# Recognizing an acidic helical surface with a nanobody

A surface that mixes carboxylates with exposed hydrophobic side chains poses a double problem: a partner must cover the nonpolar groups while compensating any charges it removes from water. The target here, a DUF2513 domain-containing protein from Bacilli, presents such a site, largely on helices.

Target sequence: MITIGESFELFLETLKHSNPNVLTLSDELIEYYLLEGFAIEAPAYLSKFTLDRLSNEGIIDKEILGESKRLQSVYFLIDQMKVWDSPSIKKSSEWKEVFSLSDKICELVHKKWTDEEIEYLKTL

Starting nanobody: QVQLQESGGGLVQPGGSLRLSCAASGSTSSIRTMGWYRQPPGKQREWVATIAKKGKTAYADSVKGRFAISRDNAKNTVYLQMNDLKPEDTAVYYCNAKGRRGKSWGQGTQVTVSS

Predicted structure:
Amino acid sequence: MITIGESFELFLETLKHSNPNVLTLSDELIEYYLLEGFAIEAPAYLSKFTLDRLSNEGIIDKEILGESKRLQSVYFLIDQMKVWDSPSIKKSSEWKEVFSLSDKICELVHKKWTDEEIEYLKTL
Amino acid sequence: QVQLQESGGGLVQPGGSLRLSCAASGSTSSIRTMGWYRQPPGKQREWVATIAKKGKTAYADSVKGRFAISRDNAKNTVYLQMNDLKPEDTAVYYCNAKGRRGKSWGQGTQVTVSS
């Protein structure tokens, strides 16, 4: 079983790979970060187990937990759809929601924790 | 269009091991990730493990440390080494491949863990 700090680090990495800044990259890099990053990471690191663990330890608060559960739900919806090509990623309302949720969750985490505190939490 | 064929399932005792294989054919250049799902008796299909083209892996918590996914890109084949098998690992195991055009699925291979 990975540590609580490793769970938090992987949670943050998942959000990084679904950051709206990914859309500024080439189509190849967009595909890499979403198909080989976020799509692999979301079922593992946004799972109920991971989110409950982070919440129970106080690392994420109720608002972060709620937004993260919504992101997981949108991921499973998109996973069933044929919207993984670059035009769809750039235009679909479901992908817009992924990027918006990821950005908001990152913002909420940085309101709760300083960069220094985040690095310490990853060591636990 | 990608076609997937699983093999390697069977009956094994608790604590035993099995290795599943899944060979991809057809439009394989579009494949970015390959993975395994399973459907236990009377339950919904659940994710098991995924591997990216460049080797990044992720595992469900229930199998981490016991299962290992690997990939041979030259053969377009993904493997699942299953060690320390438990009765709760009994399921039909499905291979999948995912790329920009969505997912493709195999027909499944039965794994039964019973004494």

All structures here are modeled, so every effect on binding is a prediction rather than a measurement. Each step mutates the template, meaning the best binder so far. Numbering is sequential along each chain and follows no antibody scheme.

## Step 1: A52I

Ala52, in the binder's CDR2 loop, rests against target Glu36. For A52I, the model expects binding to fall sharply. No reliable bound arrangement emerges, so crowding by the larger side chain is only an inference.

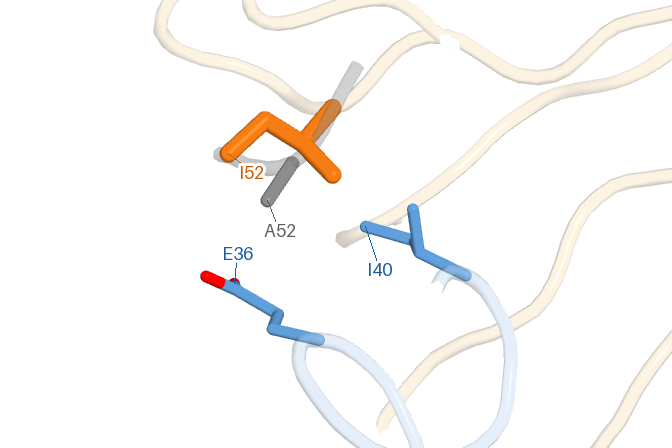
A52I beside target Glu36 and Ile40, with the old side chain gray, the new one orange and target residues blue. In every panel, a dashed line is a polar contact in that particular model; the text goes by what most predictions agree on, which may be fewer bonds.

## Step 2: R32L

Arg32 in CDR1 forms salt bridges with target Glu28, Glu31 and Glu36 and lies against Leu35. Introduced into this binder, R32L is a major setback for predicted binding. The complex cannot be modeled with confidence, plausibly because leucine offers the glutamate cluster no countercharge.

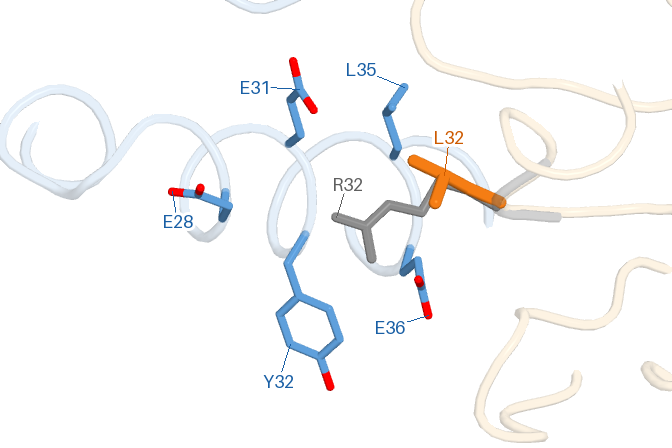
R32L with target Glu28, Glu31, Leu35 and Glu36.

## Step 3: R101Y

Arg101 in CDR3 grazes target Lys82. The binder with R101Y is a weaker predicted hit than the template. Tyr101 finds no lasting partner, although binder Lys103 gains packing against target Asp79. These contacts do not explain the decline.

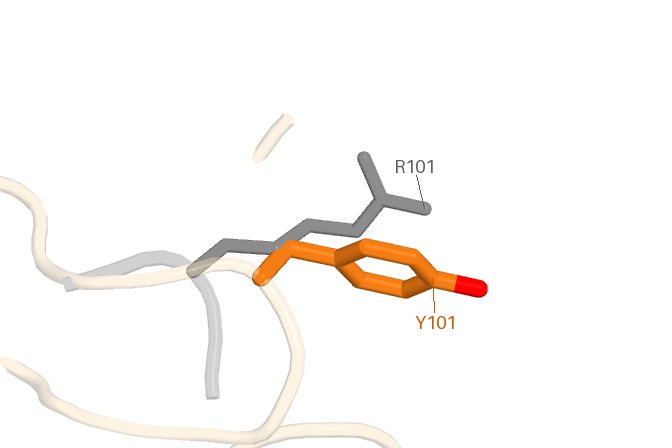
R101Y, with no target residue close enough to draw.

## Step 4: K53T + G99V

Lys53 in CDR2 makes a backbone hydrogen bond to target Glu36, while Gly99 in CDR3 brushes target Leu35 and Trp84. It would seem that K53T + G99V leaves predicted affinity much lower. No dependable complex results. Either β-branched residue might distort its loop, but their effects cannot be separated.

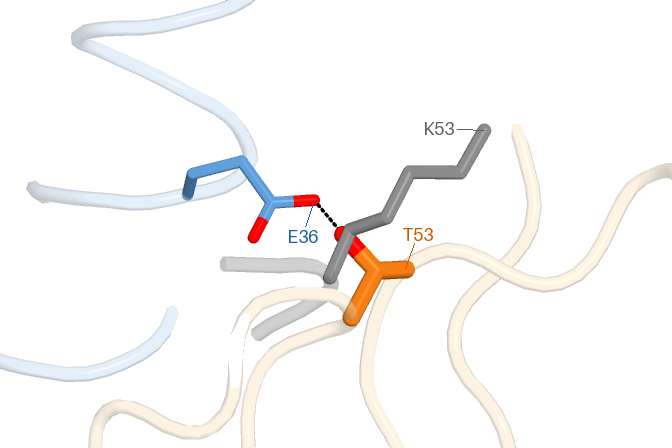
K53T beside target Glu36.

## Step 5: T33N

Thr33 in CDR1 sits against target Glu36 and Ile40. After T33N, the binder is predicted to hold the target more tightly, and it becomes the template.

Asn33 keeps the Ile40 contact and hydrogen-bonds to the backbone of target Leu35, while binder Lys54 gains a backbone hydrogen bond to target Glu36. The amide apparently reaches a main-chain partner that the shorter threonine misses.

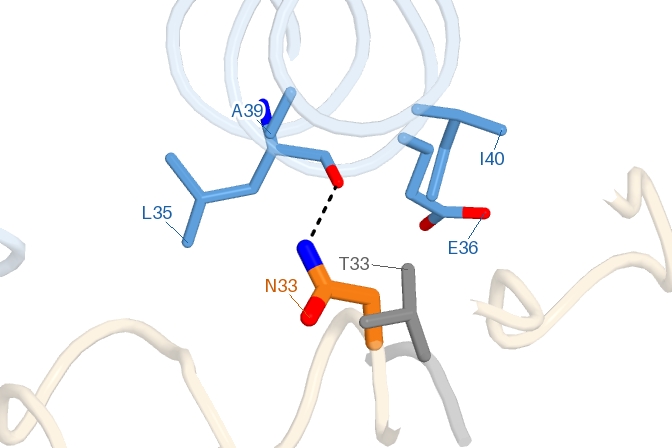
T33N among target Leu35, Glu36, Ala39 and Ile40.

## Step 6: K53D + G99F

Binder Lys53 now only skims target Glu36, and binder Gly99 lightly meets target Leu35, Trp84 and Asp85. For K53D + G99F, the model expects binding to drop steeply. The binder's placement becomes uncertain. Repulsion between carboxylates could contribute, as could the loss of glycine's flexibility, but neither mutation is tested alone.

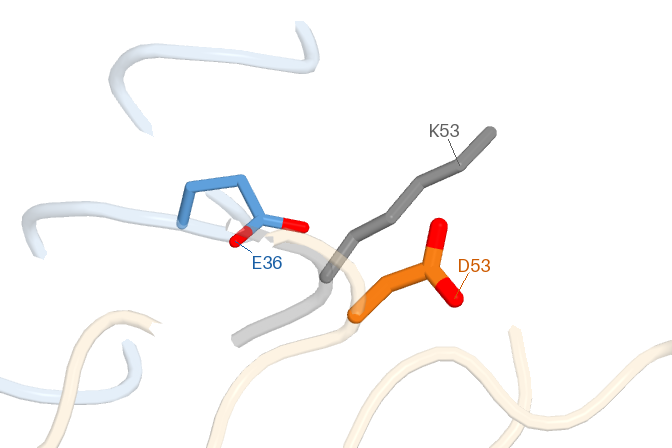
K53D beside target Glu36.

## Step 7: A58R

Ala58 in CDR2 contacts target Ile40. Introduced into the template, A58R is a large setback for computed binding. Arg58 retains that contact and both touches and hydrogen-bonds to target Tyr45, yet binder Ala52 and Lys56 lose their packing against Ile40. The long side chain seems to gain its bond at its neighbors' expense.

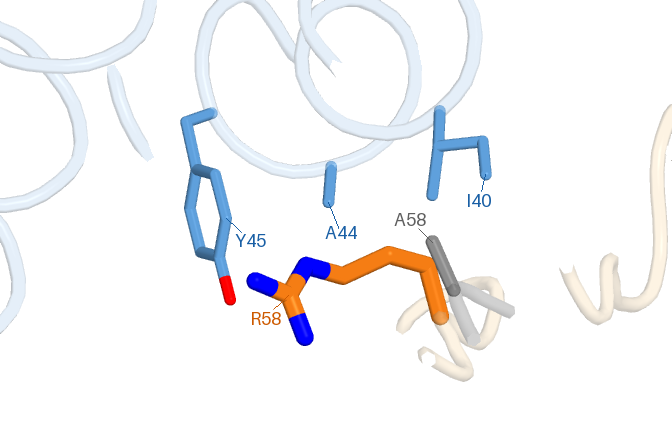
A58R with target Ile40, Ala44 and Tyr45.

## Step 8: R32L + G99R

Binder Arg32 pairs with the target's glutamate cluster, while binder Gly99 lies at the fringe of target Leu35, Trp84 and Asp85. With R32L + G99R, the binder is a far weaker predicted hit than the template.

Leu32 retains only target Leu35, and Arg99 has no stable partner. Binder Asn33 loses its hydrogen bond, though binder Lys98 and Arg101 gain contacts. Given step 2, the missing salt bridges are a likely cause; the share due to G99R is unknown.

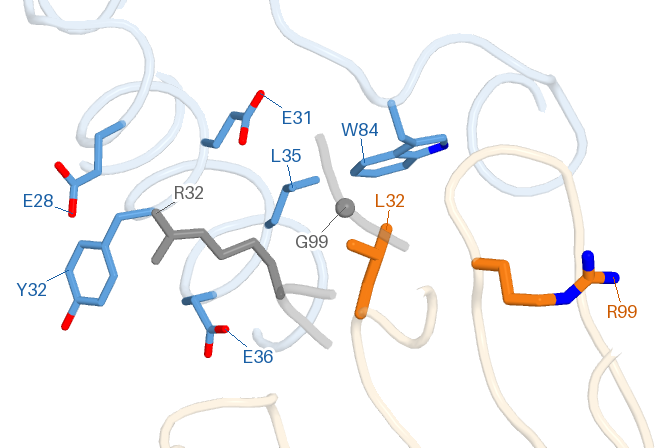
R32L + G99R with target Glu28, Glu31, Leu35, Glu36 and Trp84.

## Step 9: K103R

In the template, CDR3 Lys103 hydrogen-bonds to the backbone of target Asp79 and Gln80 and leans on Trp84. It would seem that K103R leaves modeled affinity higher, and the mutation is kept.

Arg103 forms a salt bridge with target Asp79, while framework Tyr37 loses its hydrogen bond to that residue. The broad guanidinium group probably engages this carboxylate well enough to repay the loss.

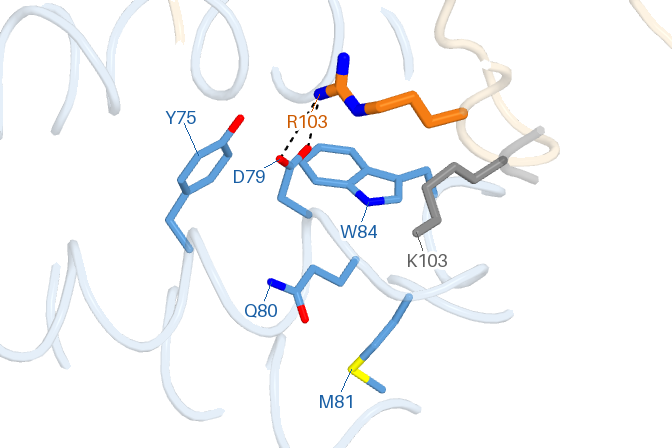
K103R with target Tyr75, Asp79, Gln80 and Trp84.

## Step 10: T57I + K98L

Thr57 in CDR2 has marginal contact with target Ile40 and Tyr45. Lys98 in CDR3 lies against target Leu35 and Trp84 and forms a salt bridge with Asp79. After T57I + K98L, the binder is expected to grip more tightly than the template, and both mutations carry forward.

Ile57 remains peripheral, and Leu98 keeps the nonpolar contacts without the salt bridge. Binder Arg32, Tyr37 and Asp61 gain polar links to target Glu31, Asp79 and Ser47, respectively. Leucine may cover the hydrophobic patch at a lower desolvation cost, but the credit belongs to the pair.

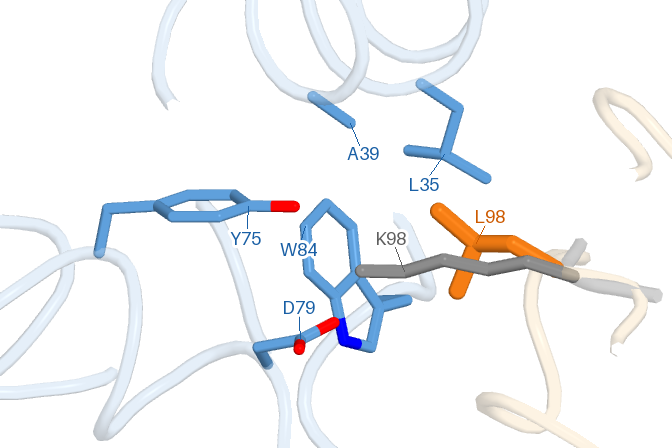
K98L with target Leu35, Asp79 and Trp84.

## Step 11: I51K

Ile51 in CDR2 scarcely reaches target Ile40. For I51K, the model expects binding to hold, and the template stays unchanged. Lys51 is just as peripheral, suggesting that added positive charge does little without a carboxylate within reach.

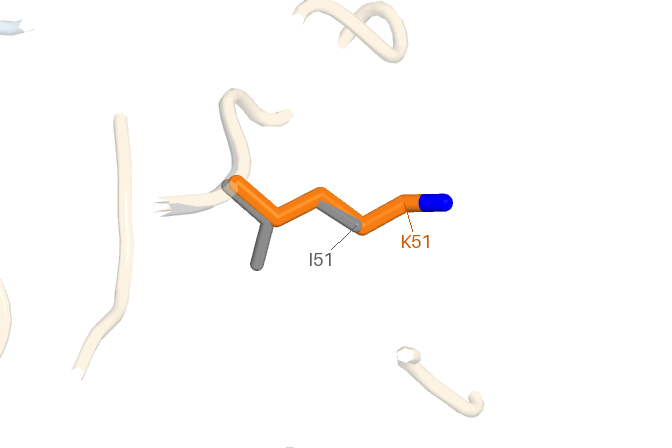
I51K, with no target residue near enough to show.

## Step 12: R32P + A52P

Binder Arg32 bridges to the glutamate cluster, and binder Ala52 adjoins target Glu36. Introduced together, R32P + A52P is a severe setback for predicted binding.

Both prolines touch the target and binder Lys53 gains contacts with Glu36, but the salt bridges from position 32 disappear. Binder Lys54 also parts from target Tyr32, and binder Lys56 from target Ile40 and Glu41. Lost charge pairing and constrained backbones may both contribute.

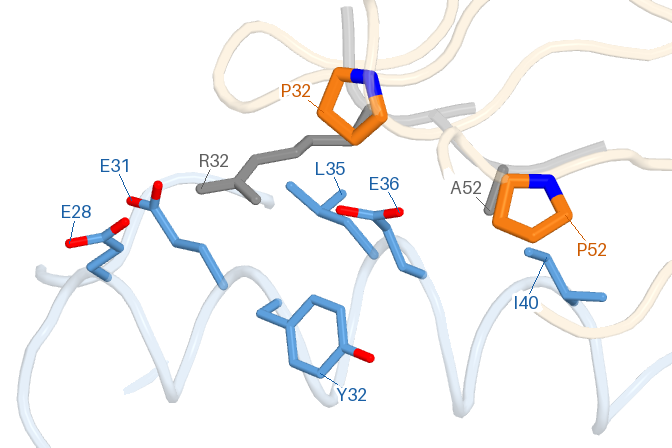
R32P + A52P with target Glu28, Glu31, Leu35, Glu36 and Ile40.

## Step 13: N33F

Binder Asn33 bonds to the backbone of target Leu35 and touches Ile40. The binder with N33F is computed to be a much weaker hit. Phe33 covers target Leu35, Ala39 and Ile40 but cannot make that bond, and binder Tyr37, Asp61 and Arg103 also lose hydrogen bonds. The ring may shift how the whole binder sits.

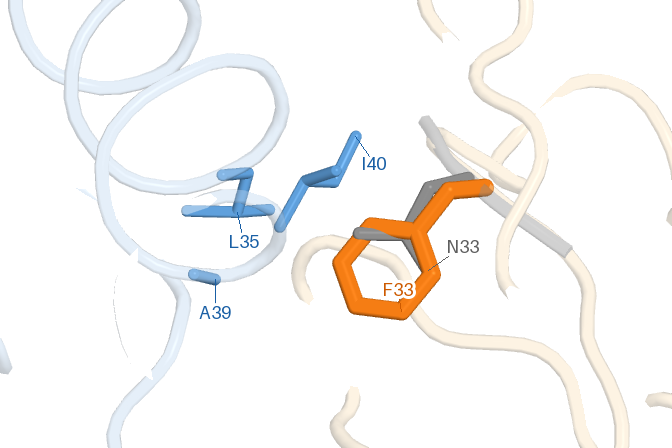
N33F with target Leu35, Ala39 and Ile40.

## Step 14: R101Q

Binder Arg101 makes glancing contact with target Lys82. R101Q would seem to leave predicted affinity where it was, and it is not adopted. Gln101 makes the same faint contact. Read with step 3, this suggests that a flexible polar side chain suffices here, charged or not.

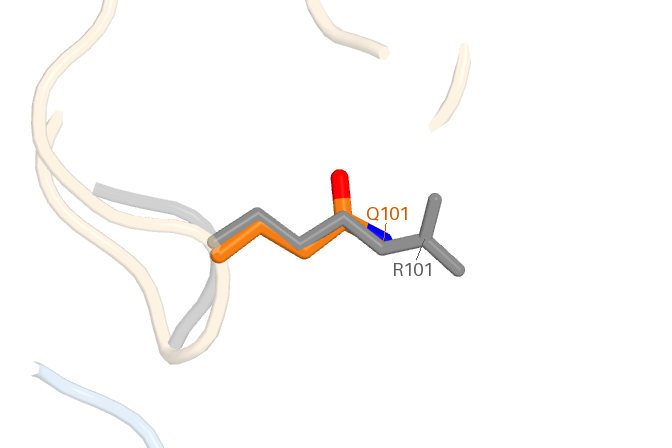
R101Q, with no target residue within drawing distance.

## Step 15: K56W

Lys56 in CDR2 lies along target Ile40 and forms a salt bridge with Glu41. After K56W, the modeled binder holds on more loosely than the template. Trp56 merely brushes target Tyr32, Glu36 and Ile40. The rigid indole apparently replaces neither lysine's packing nor its charge.

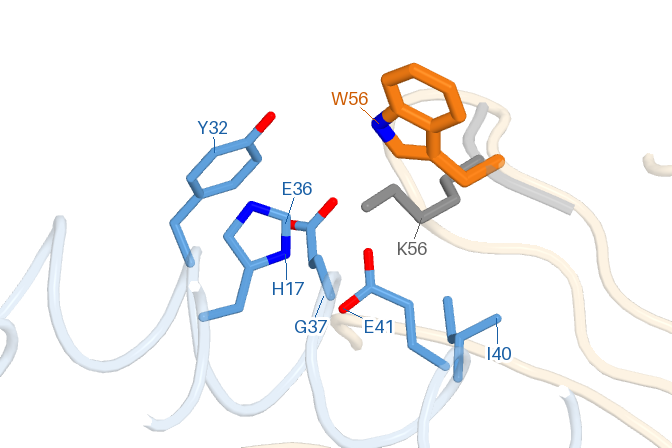
K56W with target Tyr32, Glu36, Ile40 and Glu41.

## Step 16: A52R

Binder Ala52 abuts target Glu36. For A52R, the model expects binding to fall a long way. Arg52 hydrogen-bonds to target Tyr32 and contacts Glu36 and Ile40, but binder Lys54 loses its hold on Tyr32 and Glu36. Together with A52I, this points to limited room, even for a complementary charge.

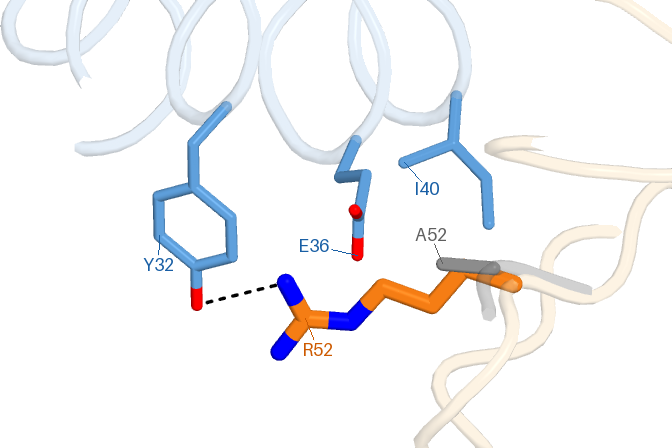
A52R with target Tyr32, Glu36 and Ile40.

## Step 17: N33I

Binder Asn33 links to the target's Leu35 backbone and rests against Ile40. Introduced here, N33I is a setback for predicted binding. Ile33 meets target Glu36 and Ile40 without the hydrogen bond, which is probably the main cost. Binder Lys56 gains packing, but binder Leu98 and Arg103 lose contacts with target Leu35 and Lys82, respectively.

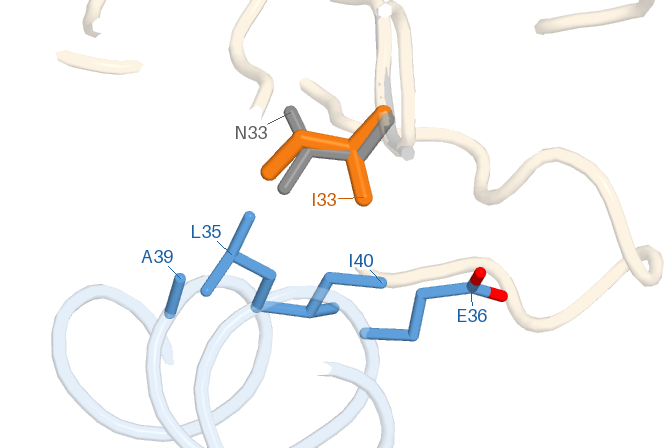
N33I with target Leu35, Glu36, Ala39 and Ile40.

## Step 18: N33R

This mutation again replaces the binder amide that sits by target Leu35 and Ile40. With N33R, the binder is a far weaker predicted hit than the template.

Arg33 keeps the Ile40 contact, hydrogen-bonds to target Tyr75 and the Ala39 backbone, and pairs with Asp79. However, the Leu35 bond is gone, binder Arg103 loses its bonds to target Tyr75 and Lys82, and binder Asp61 releases target Ser47. The arginines appear to compete for the same partners.

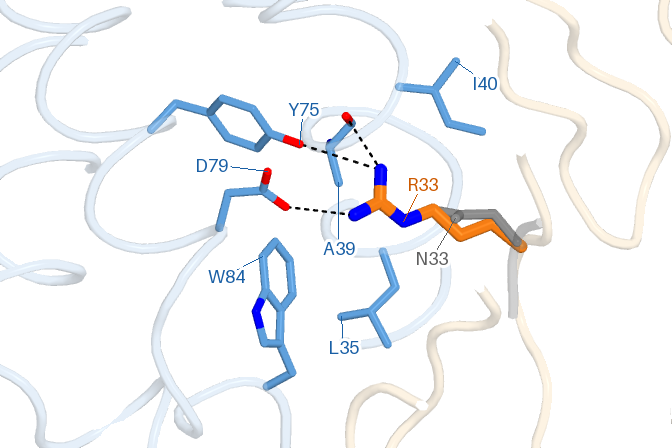
N33R with target Leu35, Ala39, Ile40, Tyr75 and Asp79.

## Step 19: I51T

Binder Ile51 only grazes target Ile40. It would seem that I51T leaves computed affinity about level, so the template stands. Thr51 is equally marginal, and new packing of binder Lys56 against target Gly37 and Glu41 brings no evident benefit.

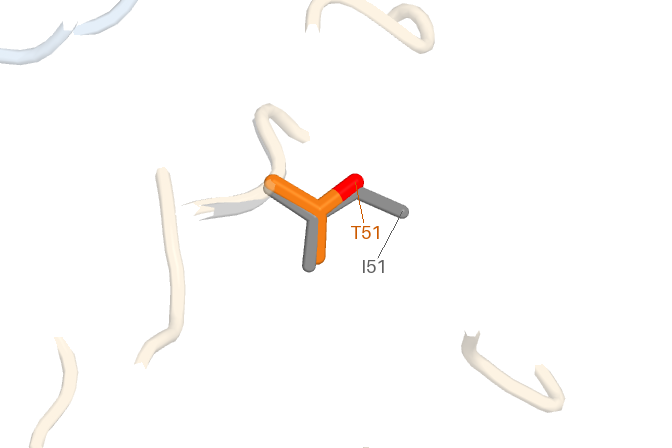
I51T, with no target residue close enough to appear.

## What this target asks of a binder

The best design carries T33N + T57I + K98L + K103R. Its interface is modeled with confidence, and it is predicted to bind far better than the starting nanobody.

Final sequence: QVQLQESGGGLVQPGGSLRLSCAASGSTSSIRNMGWYRQPPGKQREWVATIAKKGKIAYADSVKGRFAISRDNAKNTVYLQMNDLKPEDTAVYYCNALGRRGRSWGQGTQVTVSS

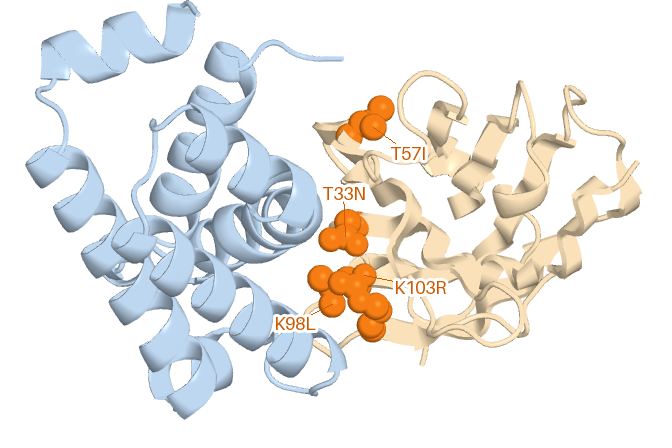
The final complex, with the target pale blue, the binder pale orange and side chains that differ from the start as orange spheres.

The predictions favor positive charge placed directly against target carboxylates: binder Arg32 at Glu28, Glu31 and Glu36, binder Lys56 at Glu41, and binder Arg103 at Asp79. At binder position 33 they favor a compact amide that reaches the target's Leu35 backbone.

Nonpolar contacts complete the modeled interface. Binder Leu98, favored in combination with Ile57, covers target Leu35 and Trp84. Binder Trp47 and Thr50, never varied, lie against the target stretch from Ile40 to Ala44. Alanine is preferred at binder positions 52 and 58, while position 51 is tolerant and position 101 accepts glutamine.

The predictions disfavor removing binder Arg32, enlarging those alanines, and the aromatic substitutions tried at positions 33, 56 and 101. Every design replacing binder Lys53 or Gly99 also fares poorly, though always alongside another mutation. On this surface, a side chain that gains contacts by crowding out its neighbors tends to lower predicted affinity.